# Substitutions in a minibinder against a putative DinB protein

The target was the putative damage-inducible protein DinB from Thermoactinomycetaceae.

Target sequence: MTKEEYLNDWKRSRAYTRNVMEAMPEDRADFRPADGMMSFREQLLHILYAEEWFLRGILENDWEQRSEFTAENHPDLPSVKAAYPSASERHWKWIEGMEDLEELVKTPLSDQPIPKKTLLRKLVGHEIHHRGQLIVYLRMCGAEPPAYQV

Starting binder: MDLIEYALERAGELIDEMENFRAADLVDHKVLEFAYENGNSEESIEKLEELLDSLYDAASNDPDAIWELEAELR

Computed backbone of the complex, before any changes:
Amino acid sequence: MTKEEYLNDWKRSRAYTRNVMEAMPEDRADFRPADGMMSFREQLLHILYAEEWFLRGILENDWEQRSEFTAENHPDLPSVKAAYPSASERHWKWIEGMEDLEELVKTPLSDQPIPKKTLLRKLVGHEIHHRGQLIVYLRMCGAEPPAYQV
Amino acid sequence: MDLIEYALERAGELIDEMENFRAADLVDHKVLEFAYENGNSEESIEKLEELLDSLYDAASNDPDAIWELEAELR
Repeated sequence: MTKEEYLNDWKRSRAYTRNVMEAMPEDRADFRPADGMMSFREQLLHILYAEEWFLRGILENDWEQRSEFTAENHPDLPSVKAAYPSASERHWKWIEGMEDLEELVKTPLSDQPIPKKTLLRKLVGHEIHHRGQLIVYLRMCGAEPPAYQV
Repeated sequence: MDLIEYALERAGELIDEMENFRAADLVDHKVLEFAYENGNSEESIEKLEELLDSLYDAASNDPDAIWELEAELR
């Protein structure tokens, strides 16, 4: 996996997430399928929070940082939608600037140091998984999910 | 909802093992689509496990098998 191939996959995944985000009616943004599950809005914020956590963990070797992507800081769907472009641009630039993707990183995600490229792969997989949940939320709310993106 | 929660957990585990993001996206979409369309029953859970096994084989071993699997899932 080259960095160029990864960035293409990352951009495609983010574009699909944003299309899913746009399909939810604003008055349903706090829908959750059951008590104890994240809401639609919380899921979207979690995607950004986890991404910033992964990337700063890789770049700064600090896995205990907190980010702005919380439900308190983004109380409605418009505020989440407003956060996505700048967060996505910042994260894209951080990935683009990474060197030596084979370099091993210590992380709480593994008992052994693992390559940066492995952590980057887990990051897109994490978004894919949460986006799948959001698609289910849309259907439960009677909204039509965006076309499946090949 | 038990089927959806089960499907989410199992799809997440499978995606975590995959290197092909197009295949991962396809797997996640197909598994959750199945769970959404089916109710909670022993038959549905058994069929979901069969689906997961088929998707894992396709994703791990043969890109052409993904095409065949996609056709079978329509």

Nothing here was measured: all structures and binding effects are computational predictions.

## Trial 1

The mutant Phe21Leu/Arg22Ile/Asp28Ser/Tyr36Lys was predicted to be affinity-reducing. All four sites lay in the binder's second helix, which lost two aromatic rings and had its charges rearranged. Neither the mutant nor its parent, the starting design, could be placed reliably on the target, so contacts offered no explanation.

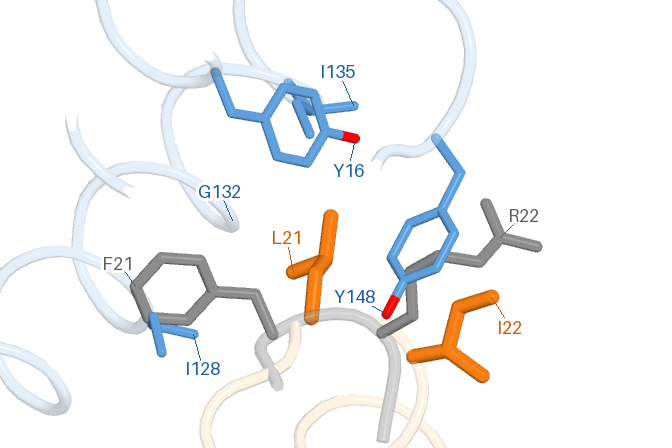
Phe21Leu and Arg22Ile near target Tyr16, Ile128 and Tyr148, with the old binder laid onto the new pose, old side chains gray, new ones orange and target residues blue. Each close-up shows one of several predicted models, with close polar atoms joined by dashes; the text counts only contacts that most of the models share.

## Trial 2

Introduced into the starting binder, Leu8Tyr/Phe21Met/Glu33Pro was a predicted setback for binding. The pose remained uncertain. The first helix gained a ring and the second lost one, while proline, which lacks a backbone NH, may have disrupted the second helix. The parent was kept.

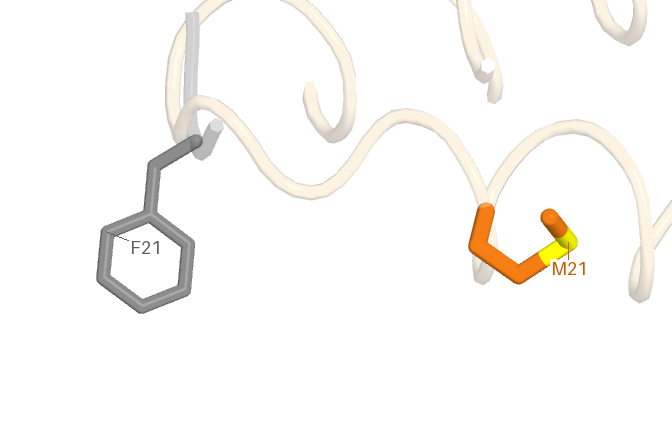
Phe21Met, with the old binder laid onto the new pose and no target residue close enough to draw.

## Trial 3

For binding to the target, Ile4Arg/Asp25Tyr/Asp28Tyr was predicted to be harmful. It added a positive charge to the first helix and replaced two small acids in the second with bulky rings. No dependable pose emerged to say which mattered, and the starting design stayed.

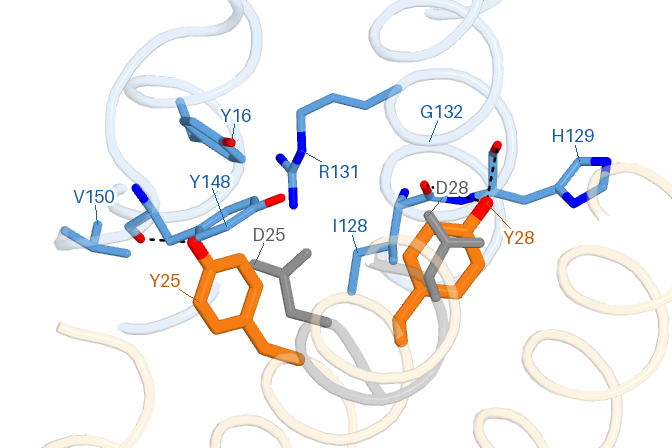
Asp25Tyr and Asp28Tyr with target Tyr16, Ile128, His129, Arg131 and Tyr148.

## Trial 4

The mutant Glu5Asp/Asp25Glu/Leu32Gly/Tyr36Asp was classed as affinity-reducing in the predictions. Two acids merely changed length, but the second helix lost two large side chains and gained a glycine, which tends to loosen helices. With the pose still unresolved, the cause was unclear, and the parent stood.

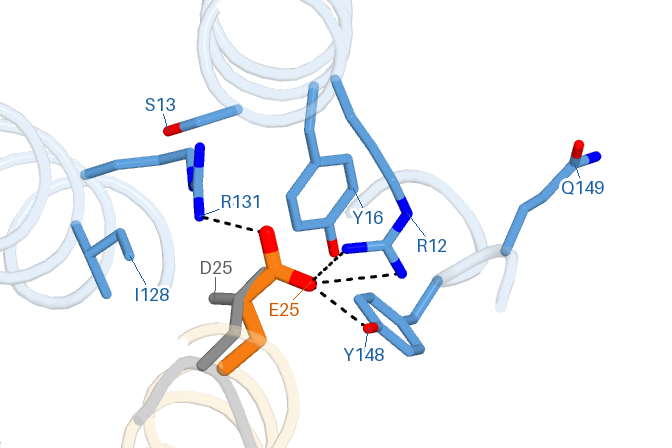
Asp25Glu with target Arg12, Tyr16, Ile128, Arg131 and Tyr148.

## Trial 5

Introduced alone, Leu32Ala was a setback for predicted binding and was discarded. Alanine suits a helix but offers little hydrophobic surface, so the leucine's bulk may have been useful. Neither design had a pose firm enough to show how.

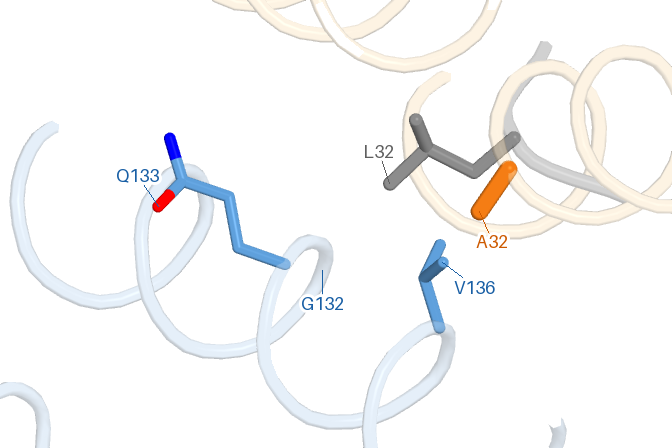
Leu32Ala with target Gly132, Gln133 and Val136.

## Trial 6

For binding to the target, Ser41Asp was predicted to be beneficial, and this design became the parent. The complex now had a credible pose, with the binder's second helix lying against the target helix that carries Ile128, Gly132 and Val136.

Asp41 itself sat in a binder loop and made no consistent contact with the target, so direct contacts did not explain the gain. An effect on the binder's own conformation was one possibility.

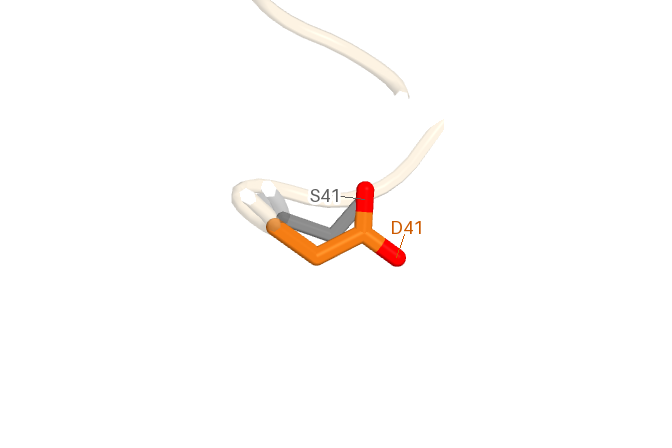
Ser41Asp, with the old binder laid onto the new pose and no target residue near enough to draw.

## Trial 7

The mutant Leu32Ala, now made with Asp41 present, was predicted to be strongly affinity-reducing. In the parent, Leu32 rested against target Gly132 and Val136, whereas the alanine variant had no reliable pose.

Glycine leaves a hollow on a helix surface that a partner's side chain can fill. Leucine probably reached into this one while also covering the valine, which a methyl group could not do. Leu32 was retained.

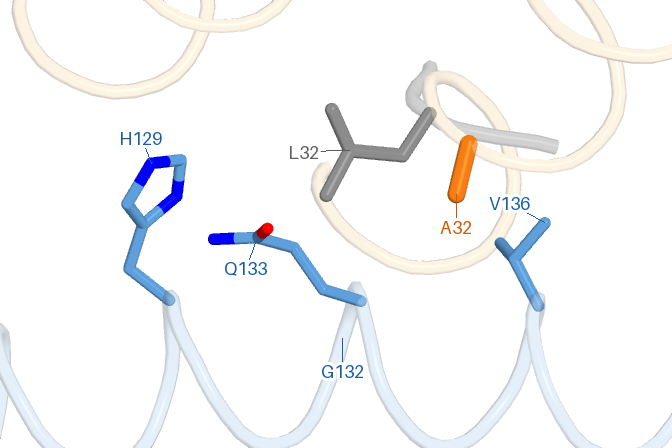
Leu32Ala with target His129, Gly132, Gln133 and Val136, the variant laid onto the parent's pose.

## Trial 8

Introduced into this binder, Phe21Tyr/Asp25Phe/Asp28Gln was a major predicted setback, and the defined pose was lost. In the parent, Phe21 lay against target Asp9, Arg121, Val124 and Ile128, while Asp28 only grazed Ile128, His129 and Gly132. Asp25 formed a salt bridge with target Arg131, amid Tyr16, Ile128 and Tyr148.

Phenylalanine at 25 could offer that arginine neither a charge nor a hydrogen bond. This was a plausible cause, though not separable from the other two substitutions. The parent was unchanged.

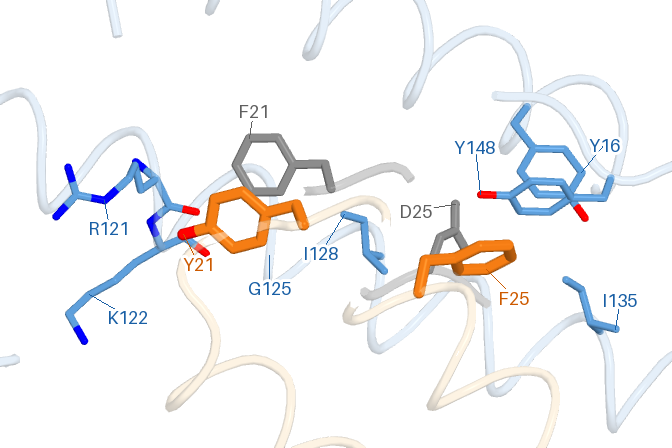
Phe21Tyr and Asp25Phe with target Tyr16, Arg121, Ile128 and Tyr148.

## Trial 9

For binding to the target, Ile4Tyr/Phe21Val/Asp25Glu/Gly39Ile was predicted to be highly beneficial, and all four substitutions were carried forward. Ile4 had made no lasting contact, but Tyr4 reached target Met37 and Val136. The rest of the first helix engaged too: binder Met1 and Glu5 met Met37, and the Leu8 backbone hydrogen-bonded to target His129.

The smaller Val21 kept target Asp9, Arg121 and Val124 but let go of Ile128. Glu25 preserved the Arg131 salt bridge and the surrounding packing, and Ile39, in a loop, just brushed target Met140. Binder Arg22 lost a backbone hydrogen bond to target Tyr148. Recruiting the first helix was an attractive explanation, but this trial could not apportion the credit.

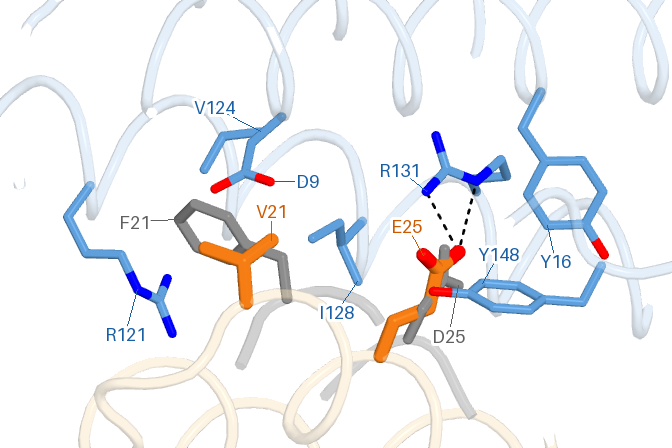
Phe21Val and Asp25Glu with target Asp9, Tyr16, Val124, Ile128, Arg131 and Tyr148.

## Trial 10

The mutant Leu8Val/Asp28Glu/Leu32Ile/Glu33Trp came out as strongly affinity-reducing in the predictions and was dropped. Val8 kept the leucine's contacts with target His129 and Gln133. Glu28 still hydrogen-bonded to His129 and added packing against Ile128 and Gly132. Ile32, however, touched target Val136 in place of Gly132 and Gln133, and Trp33 only leaned on target Arg139, where Glu33 had formed a salt bridge.

Binder Asp16 gained a salt bridge to target Lys122, while binder Met1, Val21 and Leu73 each lost packing. The missing Arg139 ion pair and a poorer fit of the beta-branched isoleucine were both reasonable suspects.

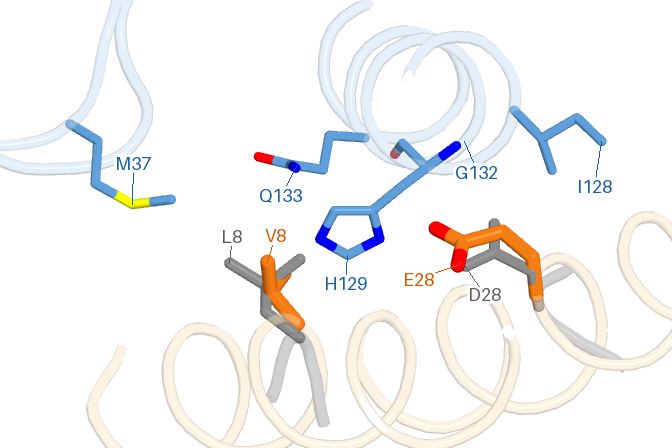
Asp28Glu and Leu8Val with target Met37, Ile128, His129, Gly132 and Gln133.

## Trial 11

Introduced by itself, Tyr4Arg was a large setback for predicted binding. Arginine gave up the ring's packing against target Met37 and Val136 and only skimmed Met140. Binder Met1 and Glu5 also left Met37, and the Leu8 backbone lost its bond to target His129. A new contact between binder Asp28 and target Ile128 did not compensate.

This suggested that Tyr4 anchored the first helix on a hydrophobic patch ill suited to a flexible, charged side chain. The tyrosine stayed.

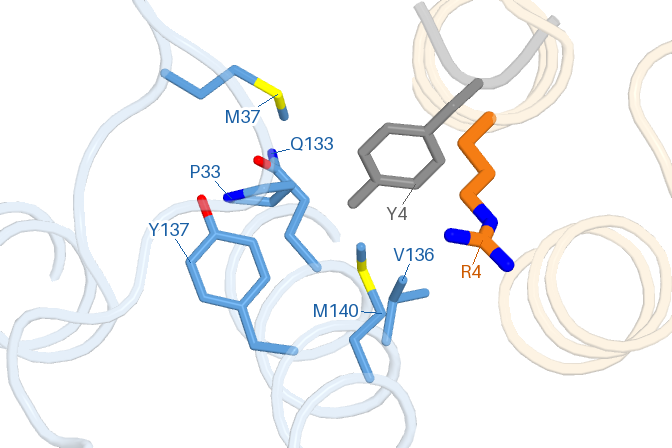
Tyr4Arg with target Pro33, Met37, Val136 and Met140.

## Trial 12

For binding to the target, Ile15Val/Arg22Asp/Asp28Gly was predicted to be very harmful, and the parent was kept. Val15 preserved the isoleucine's backbone bond to target Arg121 and its packing on Gly125 and Ile128. Position 22 looked better locally: Arg22 had sat near the like charge of target Arg12, whereas Asp22 formed a salt bridge with it and hydrogen-bonded to Tyr148.

Gly28, though, lost the aspartate's hydrogen bond and packing with target His129. Binder Leu8 lost its bond to that histidine too, and Glu5 and Leu73 lost packing. Damage around His129, perhaps with a more flexible helix, may have outweighed the new ion pair.

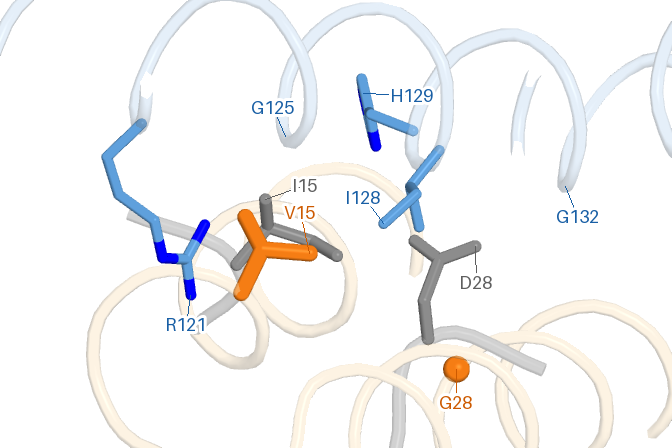
Ile15Val and Asp28Gly with target Arg121, Gly125, Ile128, His129 and Gly132.

## Trial 13

The mutant Glu5Pro/Ile15Gln/Glu25Gln was predicted to be affinity-enhancing and became the parent. Gln15 gave up packing on target Ile128 but added a side-chain hydrogen bond to Arg121 alongside the backbone one. Gln25 kept the glutamate's packing and traded its salt bridge for hydrogen bonds to target Arg131, Tyr148 and the Gln149 backbone. An amide can both donate and accept, which may have suited this mixed set of partners.

Pro5, near the start of the first helix where proline is more easily tolerated, touched target Met37 only lightly. Binder Tyr4 extended to target Met140, Asp16 paired with target Lys122, and the Leu26 backbone bonded to target Tyr148. Binder Met1 and Val21 each lost some packing. No one substitution could be credited.

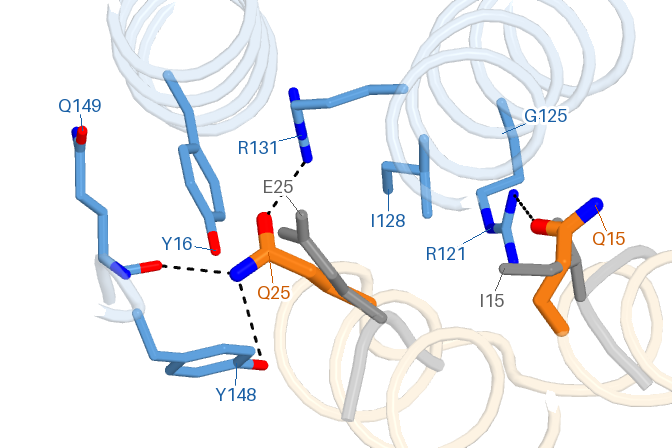
Glu25Gln and Ile15Gln with target Tyr16, Arg121, Gly125, Arg131, Tyr148 and Gln149.

## Trial 14

Introduced into this binder, Tyr4Leu/Val21Phe/Gln25Glu was a severe predicted setback that left no trustworthy pose. In the parent, Tyr4 spanned target Pro33, Met37, Val136 and Met140, Val21 sat against Asp9 and Val124, and Gln25 made its network of hydrogen bonds.

Phe21 and Glu25 had each appeared in earlier well-placed designs, so suspicion fell on leucine being too small for the tyrosine's patch, although the reversions may also have mattered in this background. None of the three was kept.

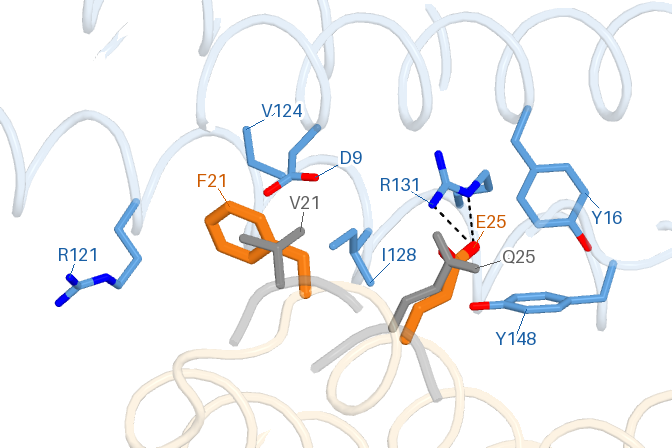
Gln25Glu and Val21Phe with target Asp9, Tyr16, Val124, Arg131 and Tyr148.

## Trial 15

For binding to the target, Met18Asp/Ala24Gln/Leu26Val was predicted to be very damaging and was rejected. The pose again became uncertain. Met18, in a binder loop, and Leu26 had bonded to target Arg121 and Tyr148, respectively, through their backbones, while Ala24 barely met Arg121 and Ile128.

Backbone bonds do not require a particular side chain, so the contacts explained little. The substitutions may have disturbed the fold that positioned those bonds, or Gln24 may have crowded the interface.

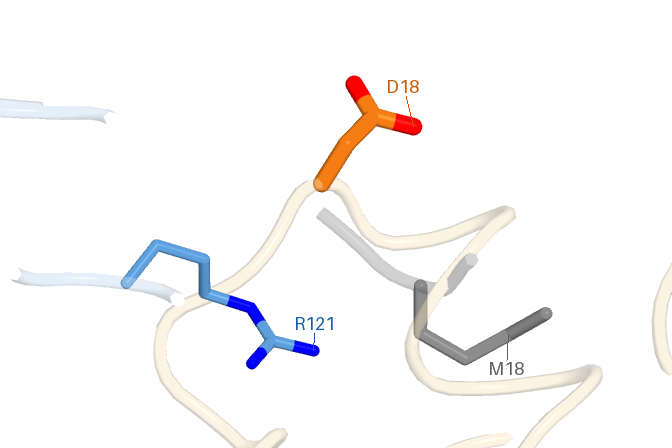
Met18Asp with target Arg121, the variant laid onto the parent's pose.

## Trial 16

The mutant Gln25Glu/His29Tyr/Tyr36Ala was predicted to be strongly affinity-reducing, with no dependable pose, and the parent remained. Tyr36 had covered target Val136, Arg139 and Met140 and hydrogen-bonded to the Arg139 backbone, which alanine could hardly reproduce. His29 had rested on target Tyr148, where a larger ring might not fit, and Glu25 lacked the amide's hydrogen-bond donor. Losing Tyr36 seemed the likeliest cause, but it was not isolated.

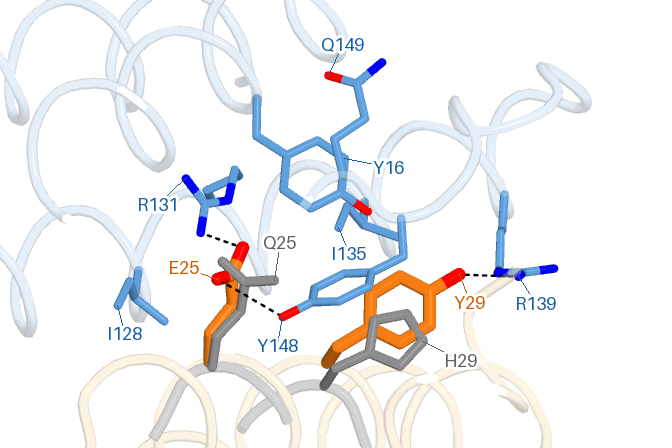
Gln25Glu and His29Tyr with target Tyr16, Arg131, Arg139, Tyr148 and Gln149.

## What the predictions favored

The best design came from trial 13 and carried Ile4Tyr/Glu5Pro/Ile15Gln/Phe21Val/Asp25Gln/Gly39Ile/Ser41Asp. It had a confidently modelled interface and far better predicted binding than the start.

Final binder: MDLYPYALERAGELQDEMENVRAAQLVDHKVLEFAYENINDEESIEKLEELLDSLYDAASNDPDAIWELEAELR

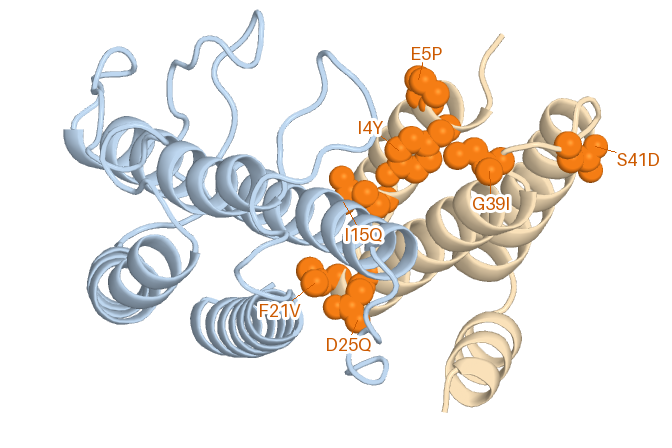
The final complex, with the target pale blue, the binder pale orange and side chains that differ from the start as orange spheres.

The predictions favored large hydrophobic or aromatic side chains around target Val136: binder Tyr4 reaching Met37 and Met140, Leu32 over Gly132, and Tyr36 beside Arg139. Single substitutions supported Tyr4 and Leu32, while the case for Tyr36 was indirect. Asp41 also helped on its own, without a steady target contact.

Elsewhere, the favored design matched polar groups with polar partners. Binder Gln15 met target Arg121, Asp28 met His129, and Gln25 linked Arg131, Tyr148 and Gln149, although both acids had also worked at position 25. Binder Asp16 and Glu33 paired with target Lys122 and Arg139. A compact Val21 sufficed beside target Val124, and binder His29, Glu70 and Leu73 surrounded target Tyr148.

The clearest things to avoid were alanine at binder position 32 and arginine at 4. With less certainty, since they came in combinations, the predictions disfavored shrinking Tyr4 or Tyr36, putting a ring at 25, and removing the acids at 28 or 33.